The target is the rosid mitochondrial import inner membrane translocase subunit Tim21.

Target sequence: MFVAGYKIFNKALKRVQDDAQVRMRVGYPITGYGQESRNRAARQRIPNRIWHDEEGVEHVEVNFYIRGPHGAGKVFAEMFNDQADKQWKYTYLIVQIQAPSQAQLILESYLPSYNAAN

Starting nanobody (both chains are numbered sequentially): EVQLVESGGGLVRAGGSLRLSCAASLRSSDFDNSIMGWFRQDPGKEREFVAAILVRFGVTSYPDSVKGRFTISKDNARNAVYLQMNNLKPEDTAVYYCAVNEYEPRRPNGYDYWGQGTQVTVSS

This is the structural model for those sequences.
């Protein structure tokens, strides 16, 4: 994982670990990893994609698993580096709880809109 | 270049329902990764956001003016989105436009391509 992908993974994981709804479903502490594998190094490789859009804005997409004492799930995140303030902002942060029961939690959602701030 | 073709507009009485369709000329994977939106516009005014869907996850967004009455949905098999409009009011009269925010330029605050629009008229 390159610097931007690791940075975004850490941001998304921290946000997920701090979320009350996720904690209620899977427990605490919550660990994050990239793959289901018995090999520790393979588990720490976080699937990611990095690209620049036509305006030159950097985007990072990461996907990873989480596990807590009472459950597990998968996290999907996309962020971009806003040129106006050089801050990383979410396009989405979604947690799909896989155990103990299936659910989709929308932690962050910022779909493009003329009239909406968030 | 992406082409968006809206259909389903027309004249309906207040309290009625109408379903708009928008077919996108995208590959299935590009459609699945897109954000699709509906906007509406009266002549001489700015376009108003109506609905959006993050296609892959089915996550939707609506302004308060239509929340509870309008529903955006998707059909991955047809590369299409729909706008189900219920309990229509005269103030919903407008030209409705479909728009796409593509995964690969995915602008943070806009849409890349727009349809030609379809007229919706709600009579008293």
């Amino acid at each position: 994982m390159f610097v931007a992908g690791y940075k975004i993974f850490n941001k998304a994981l921290k946000r997920v670990q701090d979320d009350a709804q996720v904690r209620m479903r899977v427990g605490y502490p919550i660990t994050g990893y990239g793959q289901e594998s018995r090999n520790r190094a393979a588990r720490q490789r976080i699937p990611n994609r990095i690209w620049h859009d036509e305006e030159g804005v950097e985007h990072v997409e990461v996907n990873f698993y989480i596990r807590g004492p009472h459950g597990a799930g998968k996290v999907f995140a996309e962020m971009f580096n806003d040129q106006a303030d050089k801050q990383w902002k979410y396009t989405y942060l979604i947690v799909q709880i896989q155990a103990p029961s299936q659910a989709q939690l929308i932690l962050e959602s910022y779909l493009p809109s003329y009239n909406a701030a968030n | 270049e992406v082409q968006l073709v809206e259909s389903g507009g027309g004249l309906v009485r207040a309290g009625g329902s109408l379903r708009l369709s928008c077919a996108a000329s995208l590959r299935s994977s590009d459609f699945d990764n897109s954000i699709m939106g509906w906007f509406r516009q009266d002549p001489g005014k700015e376009r108003e956001f109506v609905a959006a869907i993050l296609v892959r996850f089915g996550v939707t967004s609506y302004p308060d003016s239509v929340k509870g009455r309008f529903t955006i949905s998707k059909d991955n098999a047809r590369n299409a989105v729909y706008l189900q409009m219920n309990n229509l009011k005269p103030e919903d009269t407008a030209v409705y436009y479909c728009a796409v925010n593509e995964y690969e330029p995915r602008r943070p605050n806009g849409y890349d391509y727009w349809g030609q629009g379809t007229q919706v008229t709600v009579s008293s």

All structures and effects on binding described here are computed, not measured.

## Trial 1

The substitution P108A in CDR3 raises predicted affinity. Alanine keeps the proline's contact with target F80 and adds a backbone hydrogen bond to target D53. Unlike proline, it has a backbone NH to donate, which probably accounts for the gain. This variant becomes the working design.

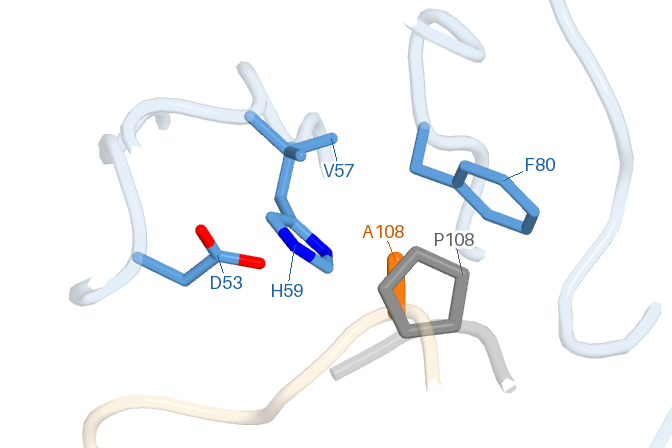
P108A near target D53, V57 and F80, with the old side chain in gray, the new one in orange and target residues in blue. The close-ups each come from a single predicted structure, whose polar contacts are dashed; the text counts only contacts that most of the models share.

## Trial 2

With G110Y, predicted affinity falls sharply. The CDR3 glycine only grazes target P112, Y114 and A116. Tyrosine reaches target E55 and N115, but binder A108 loses its hydrogen bond to target D53, suggesting that the bulky ring disturbs the loop. Glycine is retained.

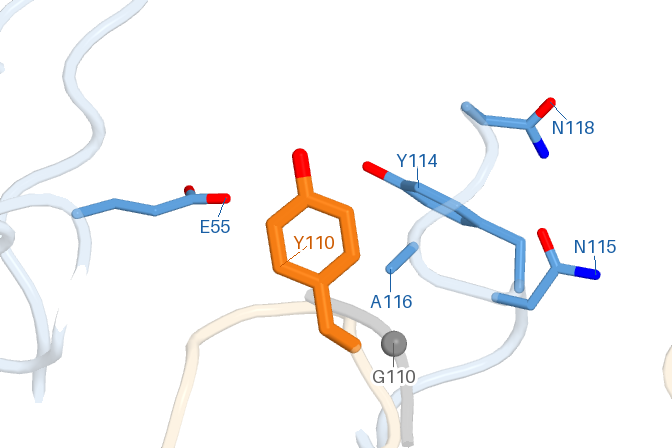
G110Y with target E55, Y114 and N115.

## Trial 3

Y103F lowers predicted affinity. The CDR3 tyrosine lies against target R49 and E61 and hydrogen-bonds to both. Phenylalanine keeps the packing and adds target W51, but forms neither bond. The hydroxyl appears to be worth more than extra nonpolar contact beside these charged residues, and Y103 stays.

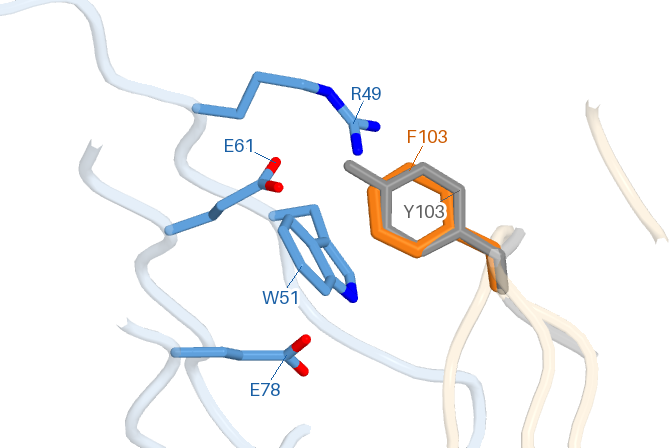
Y103F with target R49, W51 and E61.

## Trial 4

Predicted affinity rises with P105R. The CDR3 proline brushes target W51, H52 and D53, and arginine only brushes D53, so the contacts do not explain the gain. A positive charge may suit the acidic target stretch D53–E55. R105 joins the working design.

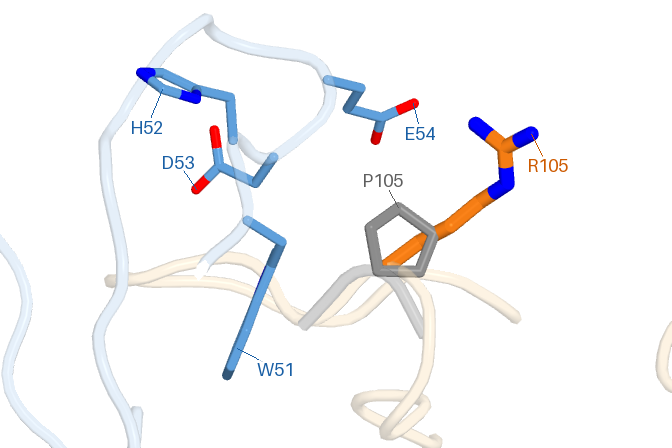
P105R with target W51, H52, D53 and E54.

## Trial 5

L54K/R106S/N109H produces a large fall in predicted affinity. In CDR2, lysine keeps the leucine's contact with target Y92 but loses target L111. In CDR3, serine gives up the arginine's salt bridge to target E78 and backbone hydrogen bond to target H59, while histidine, like asparagine, makes little contact. Binder Y103 also lets go of target E61. The damage cannot be assigned to one substitution, and none is kept.

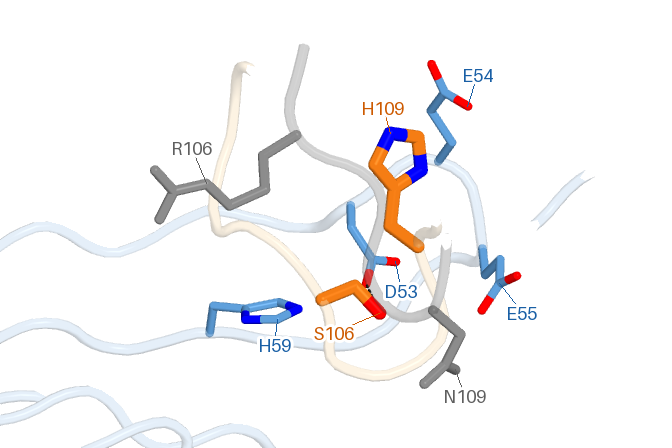
R106S and N109H near target D53, E55 and H59, with the old binder overlaid on the new pose.

## Trial 6

On introducing N101D, predicted affinity falls. Both side chains at this CDR3 position only skim target P112, so the contacts offer no explanation. Added negative charge may be unfavorable in a loop that meets several acidic target residues. Asparagine remains.

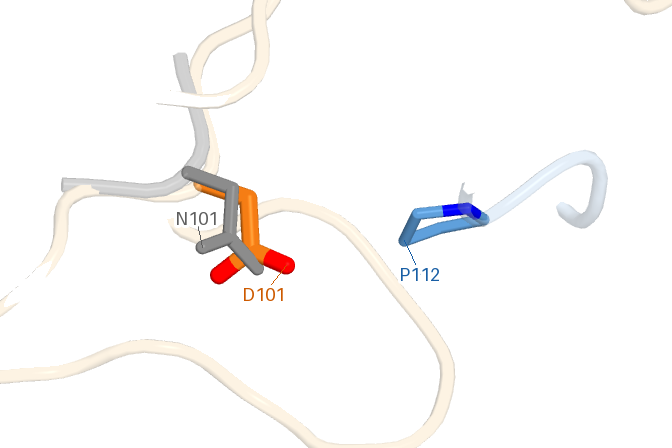
N101D beside target P112.

## Trial 7

E102T/N109Y/D112N, all in CDR3, raises predicted affinity. Binder positions 102 and 112 have no persistent target contact before or after, although two negative charges are removed. At position 109, a loosely touching asparagine gives way to a tyrosine that rests on target V57, F80 and Q83 and hydrogen-bonds to target D82 and the Q83 backbone. Binder A108 also gains contact with target V57.

Tyrosine suits this mix of nonpolar and polar groups and is a plausible source of the gain, but its effect is not separated from the charge changes. All three substitutions are carried forward.

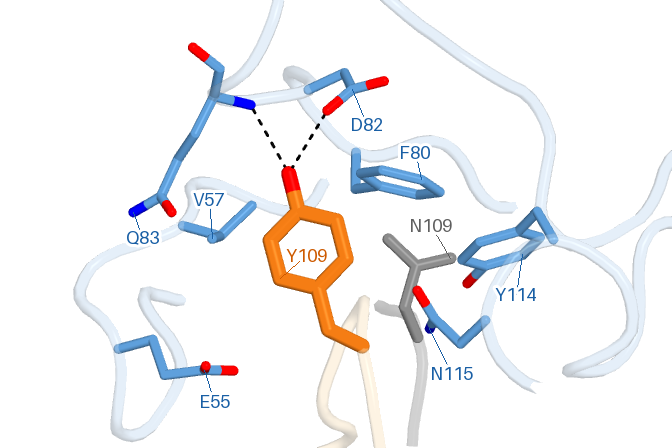
N109Y with target V57, F80, D82 and Q83.

## Trial 8

Predicted affinity falls steeply with F57L. The CDR2 phenylalanine spans target F76, I94, Q96 and Q104, with a backbone hydrogen bond to Q104. Leucine contacts only target F76 and Y92, and the pose shifts. Binder R56 leaves target F76 for a salt bridge with target E61, which brings it near the like-charged target R49, and binder Y103 loses its packing and backbone bond with R49. The broad aromatic ring seems to hold the nanobody in position, and F57 is kept.

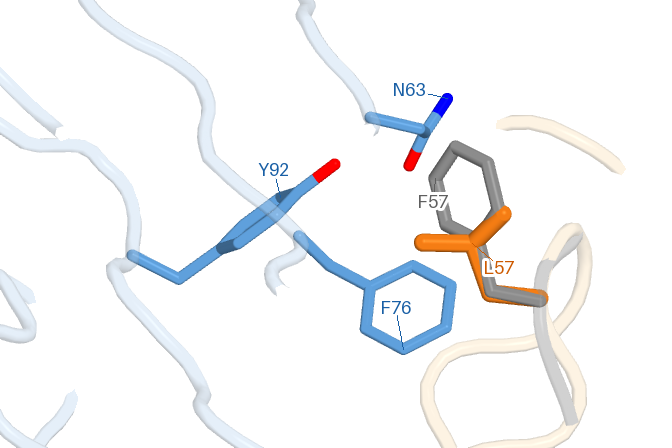
F57L near target F76 and Y92, with the old binder overlaid on the new pose.

## Trial 9

Y103F, now made in the current working design, lowers predicted affinity again. Phenylalanine sits against target R49 and W51 but loses the hydrogen bonds to target R49 and E61. Binder E104 and R106 also lose their backbone bonds to target R49 and W51, respectively. The tyrosine hydroxyl may therefore help align the neighboring loop residues, and it is retained.

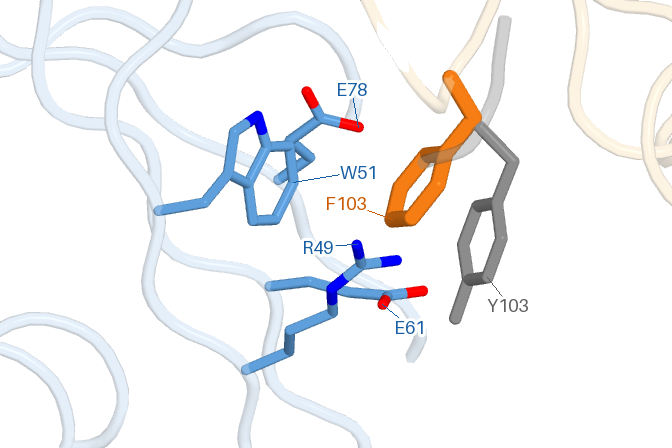
Y103F with target R49, W51 and E61.

## Trial 10

R106L brings a fall in predicted affinity. Arginine lies along target W51 and E78, forms a salt bridge with E78, and makes backbone hydrogen bonds to target W51 and H59. Leucine preserves only the W51 packing, and binder F57 and Y103 lose contacts too. As with serine in trial 5, the pairing with target E78 is gone, suggesting that this site favors a long, positively charged side chain. R106 stays.

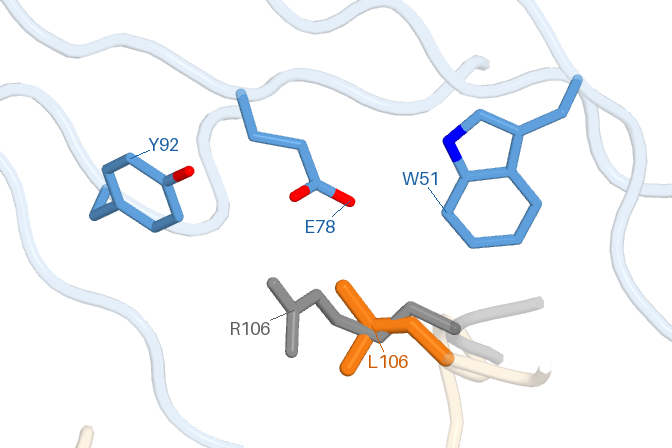
R106L with target W51, E78 and Y92.

## Trial 11

For R56Q/R105E/A108P, predicted affinity falls. Glutamine in CDR2 loosens the arginine's contact with target F76. Binder R105, which in the working design hydrogen-bonds to the target H52 backbone, becomes a glutamate close to the like-charged target E54. Proline still touches target V57 and F80 but cannot donate the backbone bond to target D53, in keeping with trial 1. A new salt bridge between binder E104 and target R49 evidently does not compensate. Each substitution could contribute, and none is adopted.

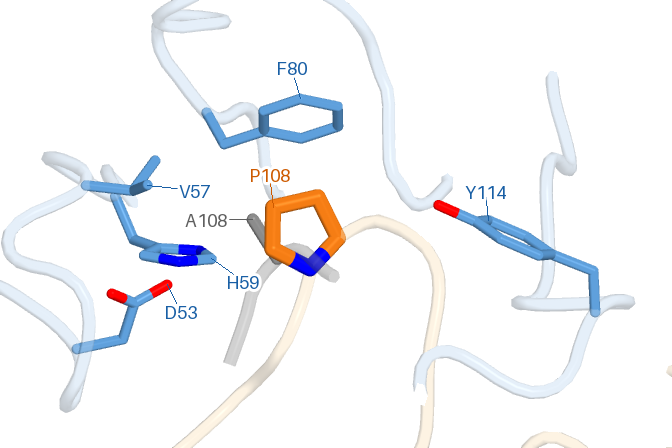
A108P with target D53, V57 and F80.

## Trial 12

F57I/E104F/A108L lowers predicted affinity greatly. Isoleucine, like leucine in trial 8, reaches only target F76 and Y92. Phenylalanine at 104 contacts target E54 in place of the glutamate's backbone bond to target R49, and leucine at 108 loses the alanine's contacts with target D53, V57 and F80. The pose shifts, and binder L54, R56 and V59 part from target L111, F76 and I106, respectively. This again suggests a need for the ring at binder position 57, though the other substitutions may share responsibility. The working design is unchanged.

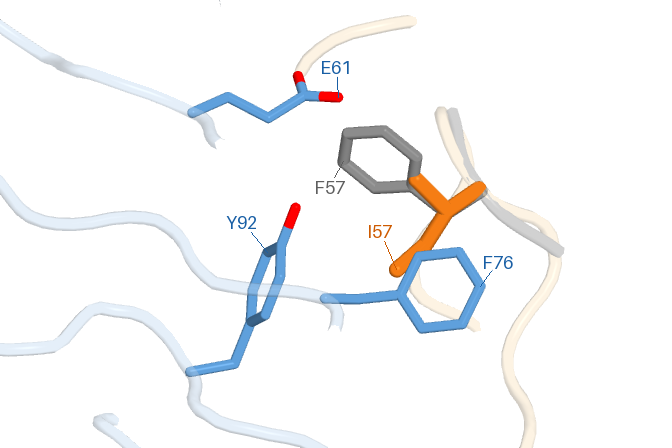
F57I near target F76 and Y92, with the old binder overlaid on the new pose.

## Trial 13

Predicted affinity falls with Y103E/R105N/Y109Q. Glutamate forms a salt bridge with target R49 but also sits near target E61, which probably repels it, whereas neutral tyrosine can bond to both. Asparagine touches target E54 and lacks the arginine's bond to the target H52 backbone. Glutamine makes only light contacts, losing the tyrosine's hold on target V57, F80, D82 and Q83. The separate costs are unresolved, and the set is discarded.

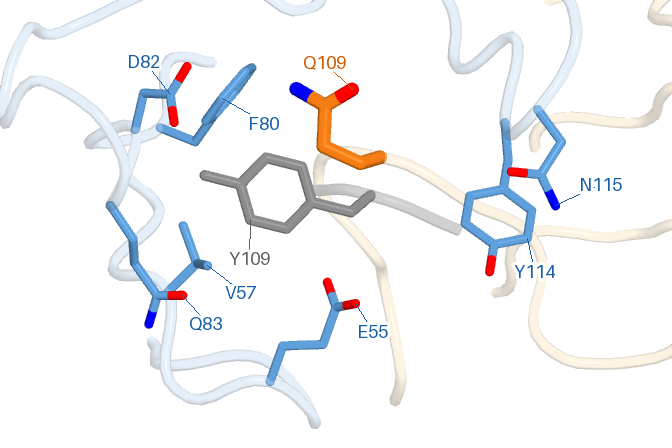
Y109Q with target V57, F80, D82 and Q83.

## Trial 14

With A52L/R56F/R107K, predicted affinity falls markedly. In the working design, binder A52 and R56 rest on target L111 and F76, respectively, and binder R107 forms a salt bridge with target E55. The variant cannot be placed reliably on the target, so its contacts and the cause of the fall are uncertain. None of these substitutions is carried forward.

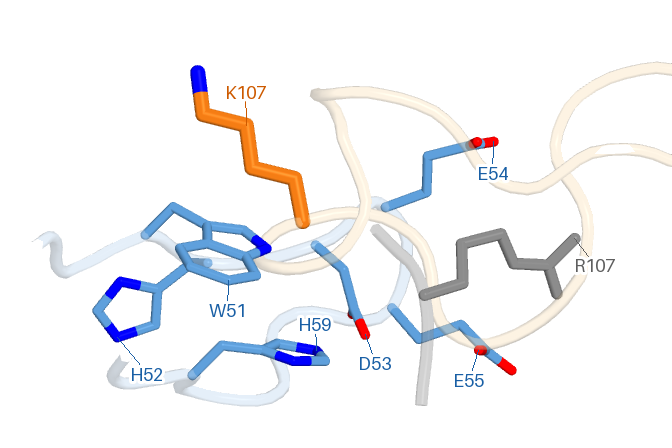
R107K near target D53, E54 and E55, with the variant overlaid on the earlier design's pose.

## Trial 15

I53P causes a large fall in predicted affinity. The CDR2 isoleucine makes only marginal contact with target L111, and modelling yields no dependable binding position for the variant. Proline may distort the backbone that presents binder L54 and F57, but this is conjecture. Isoleucine is retained.

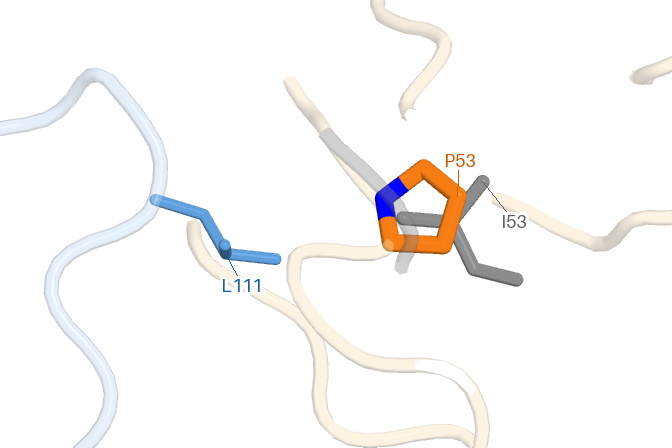
I53P near target L111, with the variant overlaid on the earlier design's pose.

## Final design and target preferences

The best design is that of trial 7, carrying E102T/P105R/P108A/N109Y/D112N. Its predicted affinity is far above that of the starting nanobody, and its interface is modelled with confidence.

Final sequence: EVQLVESGGGLVRAGGSLRLSCAASLRSSDFDNSIMGWFRQDPGKEREFVAAILVRFGVTSYPDSVKGRFTISKDNARNAVYLQMNNLKPEDTAVYYCAVNTYERRRAYGYNYWGQGTQVTVSS

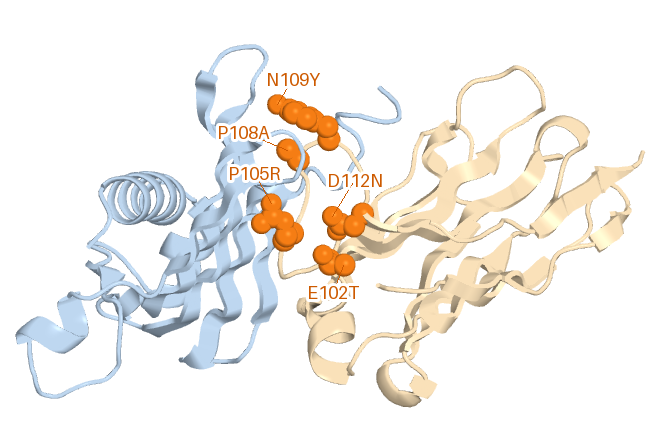
The final complex, with the target in pale blue, the binder in pale orange and side chains that differ from the start as orange spheres.

The predictions favor a binder that covers a largely nonpolar patch with CDR2 and a charged surface with CDR3. In CDR2, the aromatic F57 spans target F76, I94, Q96 and Q104. Binder A52, L54 and V59 add nonpolar contact with target Y92, I106 and L111, although these positions were not tested individually.

In CDR3, the predictions favor tyrosine at 103 to bond with both target R49 and E61, arginine at 106 to pair with target E78, and arginine at 105 near the target's acidic stretch. Position 108 does best with a small residue whose backbone NH is free to meet target D53. With less direct evidence, tyrosine is preferred at 109, against target V57, F80, D82 and Q83.

Changes predicted to be unfavorable include an aliphatic side chain at binder position 57, loss of the hydroxyl at 103 or the charge at 106, a bulky ring at 110, and proline at 53 or 108. Added negative charge in CDR3 also appears best avoided, since every variant that introduces it falls in predicted affinity.